The starting design is a nanobody modelled against a GntR family transcriptional regulator from Peptoniphilus. All structures and binding effects here are computed estimates that only experiments could confirm.

The target sequence is: MDKLNNEKLPIYMQIVEKFKHDILTGRLKSDEPLPSMRSLSKTMNVSLVTAKKAYDTMEELGLSYTIPGKGTFVNYQNLETIKEYKMMELEEKLSEMLIDAKNHGISKNQIIELLNLL

The nanobody starts as: EVKLVESGGGLVQPGGSLRLSCAASGSISSLIDMGWYRQTPGKQRDLVADISSSGGTYYGDSVKGRFTISRDNTKNTVYLQMNSLKPEDTAVYYCYGDTQGLKEYWGQGTQVTVSS

The two are predicted to dock like this:
Amino acid sequence: MDKLNNEKLPIYMQIVEKFKHDILTGRLKSDEPLPSMRSLSKTMNVSLVTAKKAYDTMEELGLSYTIPGKGTFVNYQNLETIKEYKMMELEEKLSEMLIDAKNHGISKNQIIELLNLL
Amino acid sequence: EVKLVESGGGLVQPGGSLRLSCAASGSISSLIDMGWYRQTPGKQRDLVADISSSGGTYYGDSVKGRFTISRDNTKNTVYLQMNSLKPEDTAVYYCYGDTQGLKEYWGQGTQVTVSS
Repeated sequence: MDKLNNEKLPIYMQIVEKFKHDILTGRLKSDEPLPSMRSLSKTMNVSLVTAKKAYDTMEELGLSYTIPGKGTFVNYQNLETIKEYKMMELEEKLSEMLIDAKNHGISKNQIIELLNLL
Repeated sequence: EVKLVESGGGLVQPGGSLRLSCAASGSISSLIDMGWYRQTPGKQRDLVADISSSGGTYYGDSVKGRFTISRDNTKNTVYLQMNSLKPEDTAVYYCYGDTQGLKEYWGQGTQVTVSS
């Protein structure tokens, strides 16, 4: 797993955001098994308590679900809702950028060209 | 209370294979993660491989590609298939099990010796 990089969030939430990102980008598949708390603790260089809190928080937020006797799995259905909310946030930011670009003589088509180069 | 019993250790030549088993008994419904550590004299236990109840696996860098962990939830048993064994793999291998409440259980250990 990659190193944590969001210093404004508690460490366990940084882990939650990392998992959320991996699920949304397809690095973790729907219903994919989650690693053990000890392996997460080792790979993320965090305490076992922090790893447990991250997993508890994921289930609390609906990012995972538990089947007794079988384990804890990624919950893709709730991630589609989270993705929808993120897309709405991105739409607002893009609208602000397009307004600013227009005020500086840069057309929407010029912004589209820039996005294609990224 | 949970008891963990390892088996399958022994003496093997370099390049050989062994399969370790760890059977859990007792209040086992509380176990979520199981796996293996190993320890050489005078050193701390190192995490070799483990597996979550849902099947998520981890392997230490020195064993990745050679060792395979698996879990049979119907028998409450975890297995470590160790292939292409090297003298550096010689150690006491300990099975562990963790509960959601962070209570840890350990087996007594099984010796693996890789020597010509």

Residues are numbered sequentially along each chain, not by an antibody scheme. The nanobody's CDR1 rests on the target's Ser36 and Met37. CDR2 runs along the target's loop from Pro33 to Ser36, reaching a strand around Gly71 and the helix carrying Lys42. CDR3 meets the target's helical residues Arg38, Leu48, Val49 and Lys52, while the framework also touches Arg38 and Lys42. Each candidate carries one swap in the nanobody and is compared with the template, the best design so far.

Does swapping serine 53 to aspartate in CDR2 give a better, worse or equivalent binder? A worse one is predicted. Ser53 only grazes the target's Lys70, Gly71 and Thr72, and the candidate has no reliable pose. A nearby lysine does not guarantee a salt bridge, and a carboxylate may be costly to shield from water here.

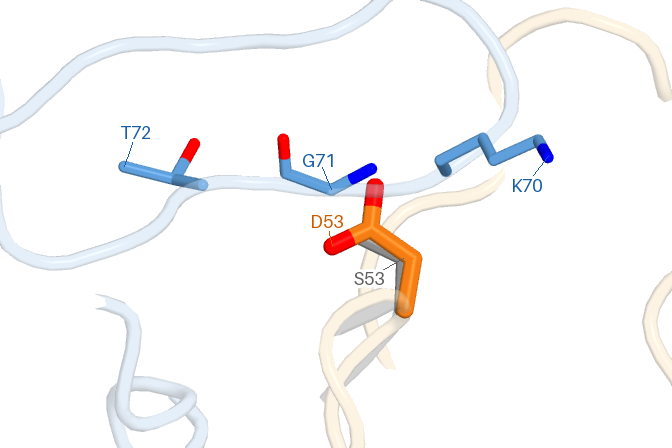
Serine 53 to aspartate, overlaid on the template's pose, with the old side chain gray, the new one orange and the target's Lys70, Gly71 and Thr72 blue. These views use one predicted model apiece and draw its polar contacts as dashes; a bond that most other predictions lack is treated as absent in the text.

Is aspartate 98 to glycine in CDR3 likely to strengthen binding? No, it probably weakens it greatly. Asp98 lies against the target's Arg38 and forms a salt bridge with it. Glycine offers neither charge nor side chain, which may explain why the candidate cannot be placed with confidence.

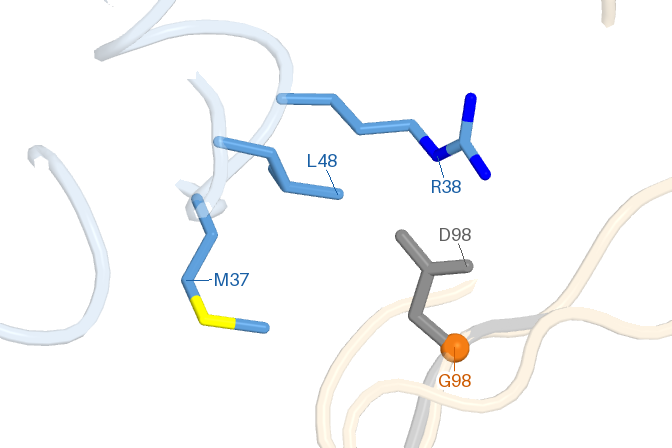
Aspartate 98 to glycine, overlaid on the template's pose, with the target's Met37, Arg38 and Leu48.

True or false: glycine 56 to serine in CDR2 makes the nanobody a weaker binder? True, it is predicted to become weaker. Gly56 skims the target's loop from Pro33 to Ser36, and with serine the pose is uncertain. Such light contacts do not explain the loss.

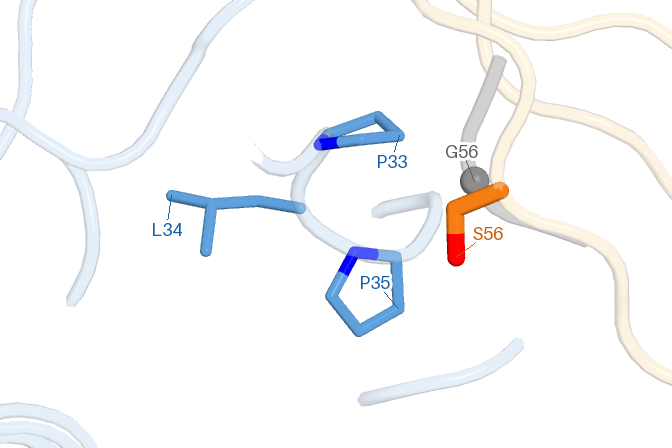
Glycine 56 to serine beside the target's Pro33, Leu34 and Pro35.

Evaluate serine 54 to alanine in CDR2: better, worse or equivalent? Worse, by prediction. Ser54 touches the target's Pro33, Gly71 and Phe73, hydrogen bonds to the backbone of Leu34 and Thr72, and pairs backbone to backbone with Lys70. The candidate has no dependable pose, perhaps because alanine still takes up room but lacks the compensating hydroxyl.

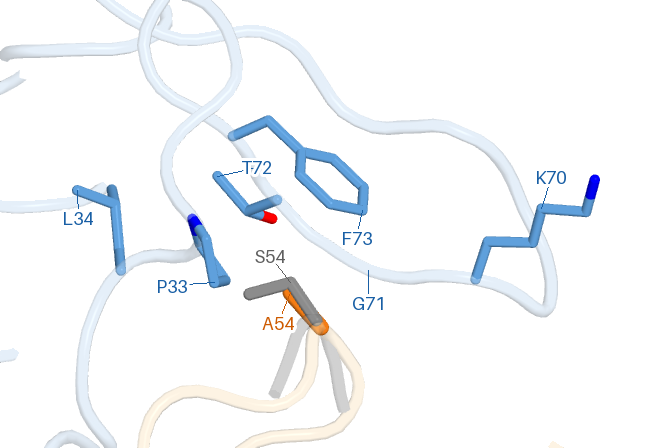
Serine 54 to alanine among the target's Pro33, Leu34, Lys70, Gly71, Thr72 and Phe73.

Is serine 54 to asparagine likely to strengthen binding? No, it probably weakens it sharply, and no convincing pose emerges. Asparagine can hydrogen bond, but its amide may be too large for serine's place between the target's Leu34 and Thr72.

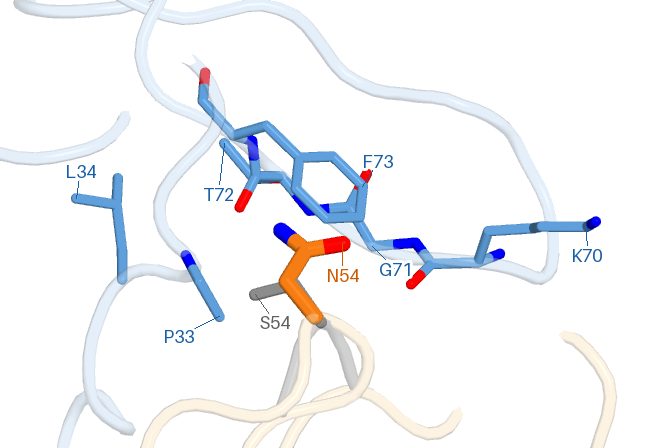
Serine 54 to asparagine, overlaid on the template's pose, near the target's Leu34, Thr72 and Phe73.

True or false: tyrosine 58 to valine in CDR2 weakens binding? True, and the predicted loss is large. Tyr58 spreads its ring over the target's helical Ser39, Lys42 and Thr43. Valine is probably too short to cover that surface, and the candidate's placement is unresolved.

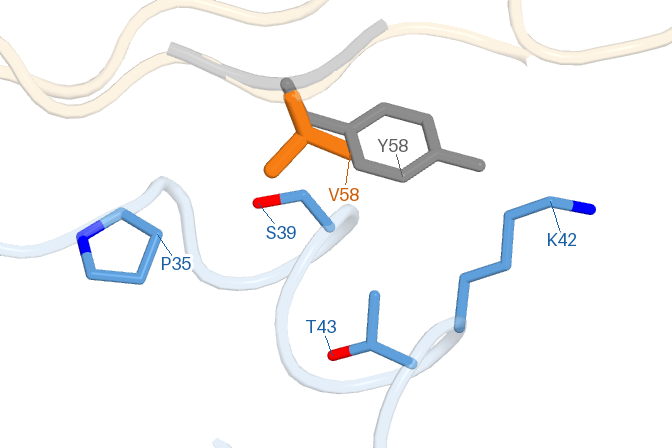
Tyrosine 58 to valine, overlaid on the template's pose, with the target's Pro35, Ser39, Lys42 and Thr43.

How does serine 54 to glycine compare: better, worse or equivalent? It is predicted to bind better. Serine's hydrogen bonds disappear, and Gly54 merely brushes the target's Pro33, Lys70, Gly71 and Phe73. Lost contacts cannot themselves explain a gain, but glycine may relieve crowding or let the loop turn more easily. This candidate becomes the template.

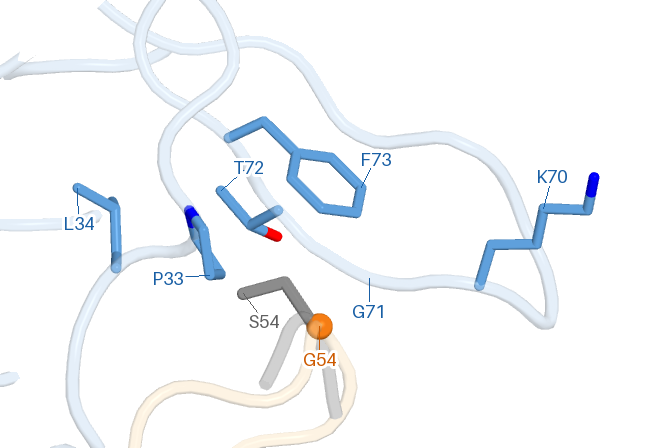
Serine 54 to glycine beside the target's Pro33, Lys70, Gly71 and Phe73.

With Gly54 in place, is serine 53 to aspartate likely to strengthen binding? No, it probably weakens it greatly. Ser53 now lightly meets the target's Lys70 and Gly71, and aspartate again yields no trustworthy pose. Negative charge seems unwelcome here with either neighbor.

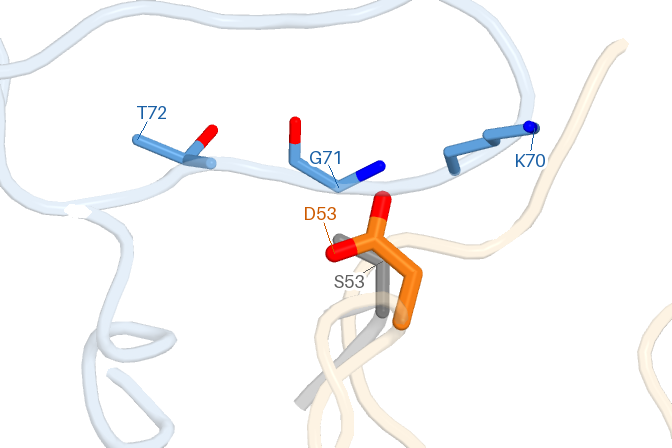
Serine 53 to aspartate, overlaid on the template's pose, near the target's Lys70, Gly71 and Thr72.

True or false: glycine 101 to glutamine in CDR3 makes a weaker binder? False, the modelled binding becomes stronger. Neither residue keeps a steady contact with the target, so contacts do not explain the gain, though replacing glycine might stiffen the loop. Gln101 joins Gly54 in the template.

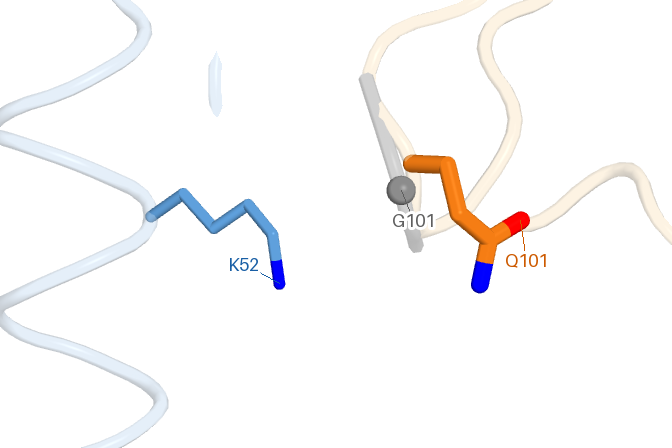
Glycine 101 to glutamine, shown with the target's Lys52.

Evaluate glycine 55 to proline in CDR2: better, worse or equivalent? Far worse is the prediction. Gly55 just grazes the target's Pro33, and the candidate lacks a reliable pose. Proline adds bulk and restricts the backbone, either of which could disturb this turn.

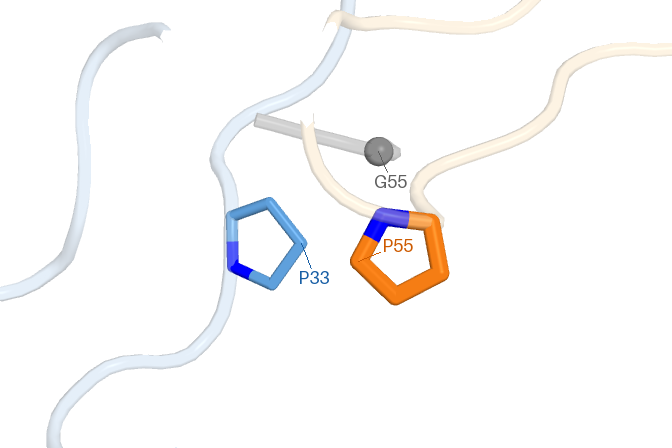
Glycine 55 to proline beside the target's Pro33.

Is serine 53 to leucine likely to strengthen binding? Yes, likely. Where serine only skims the target's Lys70 and Gly71, Leu53 settles against Gly69, Lys70 and Gly71. Glycines leave the backbone exposed and lysine has a long hydrocarbon stem, so this patch plausibly suits a nonpolar side chain better than aspartate. The template now holds Leu53, Gly54 and Gln101.

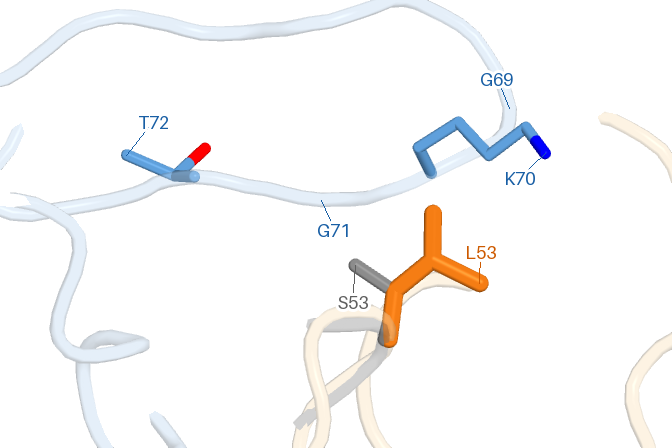
Serine 53 to leucine with the target's Gly69, Lys70, Gly71 and Thr72.

True or false: tyrosine 96 to aspartate in CDR3 weakens binding? True, it is predicted to become much weaker. Tyrosine's packing on the target's Arg38 gives way to a salt bridge, and the nanobody's Ser52 gains contact with the target's Ser36. However, the nanobody's Tyr37 loses its hydrogen bond to Arg38, Asp98 stops packing on that arginine, and Gln100 loses its backbone hydrogen bond to the target's Lys52. With Asp98 and Glu104 already supplying charge, the ring seems more valuable than another acid.

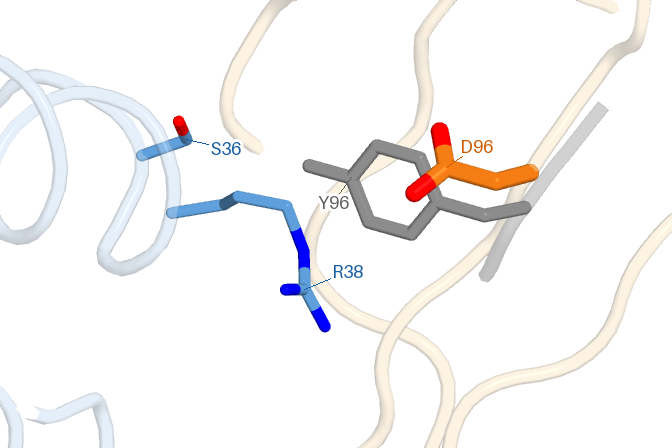
Tyrosine 96 to aspartate with the target's Ser36 and Arg38.

Does serine 52 to glycine in CDR2 give a better, worse or equivalent binder? A much worse one is expected. Ser52 hydrogen bonds to the backbone of the target's Leu34 and rests on Pro35, whereas glycine holds no steady contact. The nanobody's Asp98 also loses its packing on the target's Arg38, suggesting that this serine helps seat the wider interface.

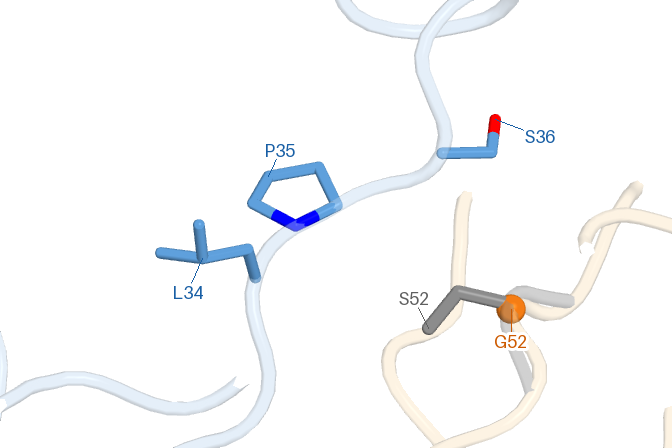
Serine 52 to glycine near the target's Leu34, Pro35 and Ser36.

Is leucine 102 to glutamate in CDR3 likely to strengthen binding? No, it probably weakens it severely. Leu102 nestles among the target's Met37, Leu48, Val49 and Lys52, and the candidate cannot be placed reliably. Burying a charge in this largely hydrophobic patch likely costs more than the lysine could repay.

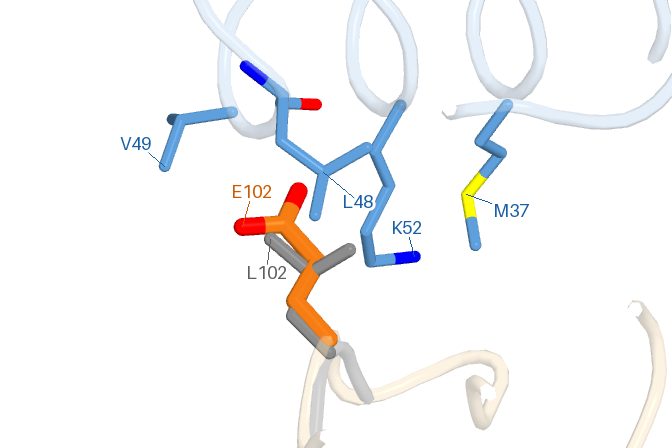
Leucine 102 to glutamate, overlaid on the template's pose, among the target's Met37, Leu48, Val49 and Lys52.

True or false: glycine 56 to asparagine makes a weaker binder? False; its predicted binding barely shifts. In place of glycine's faint contacts, Asn56 hydrogen bonds to the backbone of the target's Pro33 and lies against Pro33, Leu34 and Pro35. The nanobody's Ser52 loses its contact with Pro35, so gains and losses may cancel. Size alone is thus unlikely to explain the serine result, though that came on an earlier template. Gly56 stays.

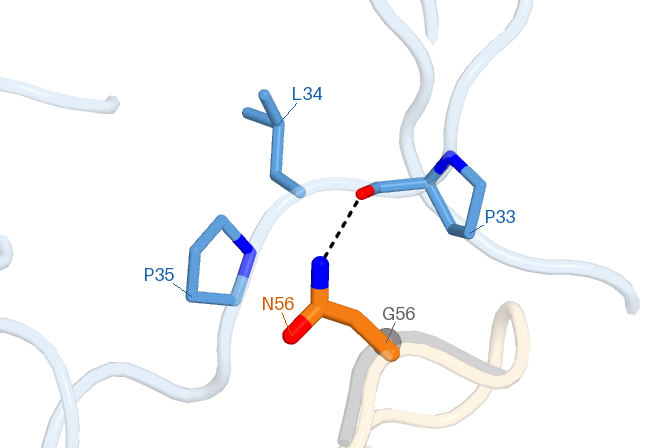
Glycine 56 to asparagine beside the target's Pro33, Leu34 and Pro35.

Evaluate glycine 55 to isoleucine: better, worse or equivalent? Far worse, in the model. Glycine's light touch on the target's Pro33 gives way to an uncertain pose. Together with the proline result, this suggests the turn needs glycine's small size or backbone freedom.

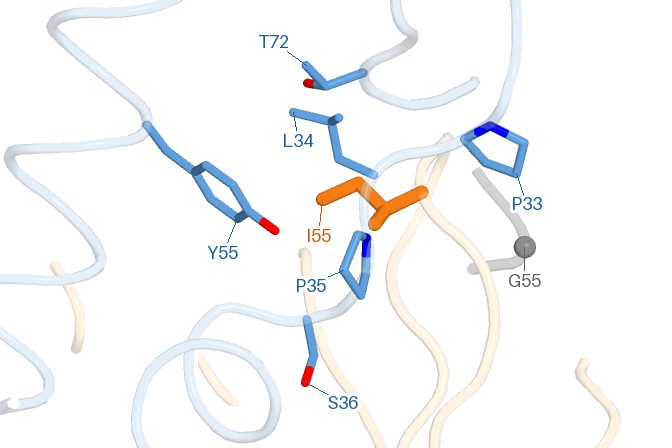
Glycine 55 to isoleucine, overlaid on the template's pose, near the target's Pro33, Leu34, Pro35 and Thr72.

Is glycine 54 to phenylalanine likely to strengthen binding? No, it probably weakens it greatly. Gly54 skims the target's Pro33, Lys70, Gly71 and Phe73. An aromatic ring might in principle stack on Phe73, but no dependable pose appears, presumably for lack of room.

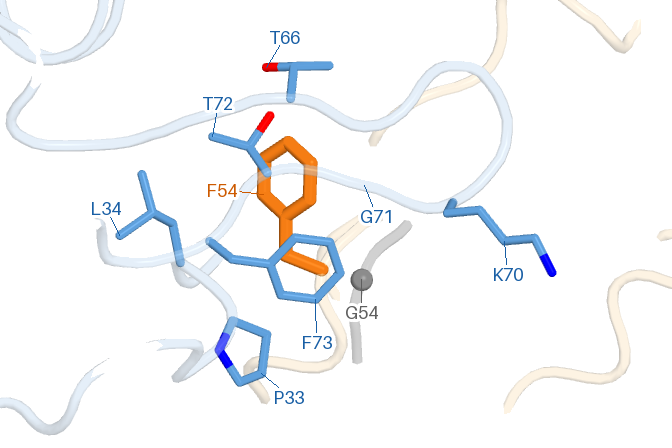
Glycine 54 to phenylalanine, overlaid on the template's pose, near the target's Pro33, Lys70, Gly71 and Phe73.

True or false: glycine 54 to valine weakens binding? True, by a wide predicted margin. Glycine's slight contacts with the target's loop and strand again yield to an unresolved pose. Even a compact branched side chain seems too much here.

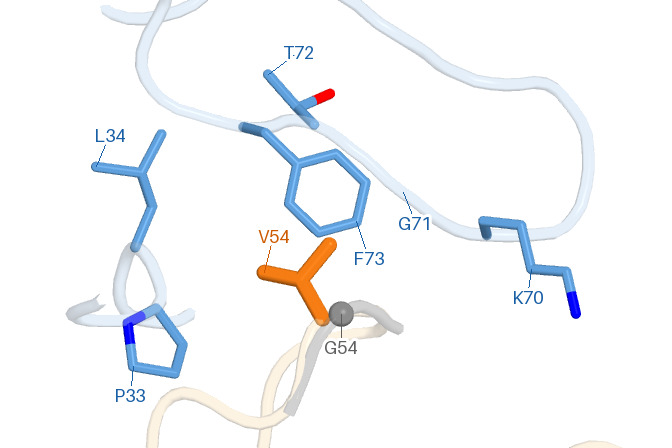
Glycine 54 to valine among the target's Pro33, Leu34, Gly71 and Phe73.

How does tyrosine 58 to asparagine compare: better, worse or equivalent? It is predicted to be far worse. Tyrosine covers the target's Ser39, Lys42 and Thr43, while the candidate has no convincing pose. Neither polar asparagine nor nonpolar valine substitutes, which points to the ring's reach and breadth.

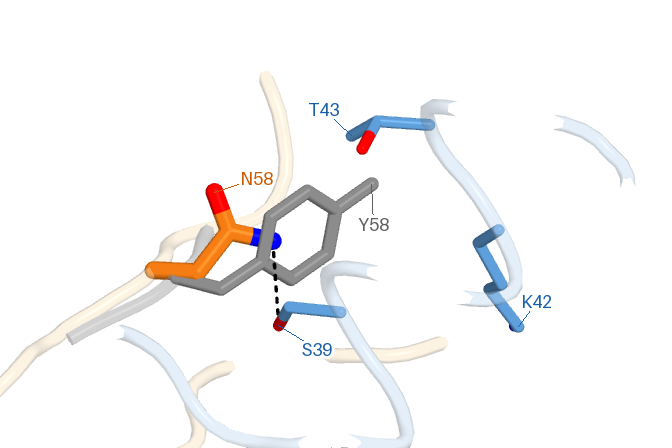
Tyrosine 58 to asparagine, overlaid on the template's pose, with the target's Ser39, Lys42 and Thr43.

The best design combines serine 53 to leucine, serine 54 to glycine and glycine 101 to glutamine. It has a confidently modelled interface and is predicted to bind far better than the start.

Its sequence is: EVKLVESGGGLVQPGGSLRLSCAASGSISSLIDMGWYRQTPGKQRDLVADISLGGGTYYGDSVKGRFTISRDNTKNTVYLQMNSLKPEDTAVYYCYGDTQQLKEYWGQGTQVTVSS

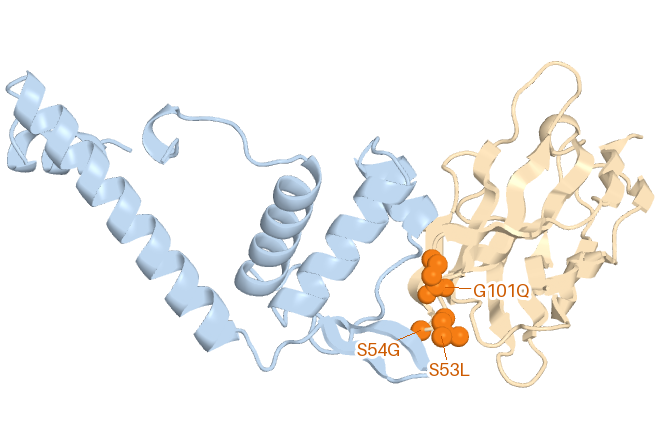
The final complex, with the target pale blue, the nanobody pale orange and the side chains that differ from the start as orange spheres.

Against this target, the predictions favor surrounding its Arg38 with both acids and aromatic rings, supplied by the nanobody's Asp98, Glu104, Tyr96 and Tyr37. They favor hydrophobic Leu102 against the target's Met37, Leu48 and Val49, and broad Tyr58 across its Ser39, Lys42 and Thr43. In CDR2, they favor Ser52 bonding to the target's Leu34 backbone, Leu53 covering its Gly69 to Gly71, and glycines at nanobody positions 54 and 55. Position 56 accepts glycine or asparagine, and Gln101 appears to help indirectly. The nanobody's Ile32, Asp33, Tyr37, Leu47, Asp50, Gln100 and Glu104 keep their contacts, but their individual worth is untested. The predictions disfavor acids at nanobody positions 53, 96 and 102, even beside a positive target residue, as well as bulk at 54 or 55 and smaller side chains at 52, 58 or 98.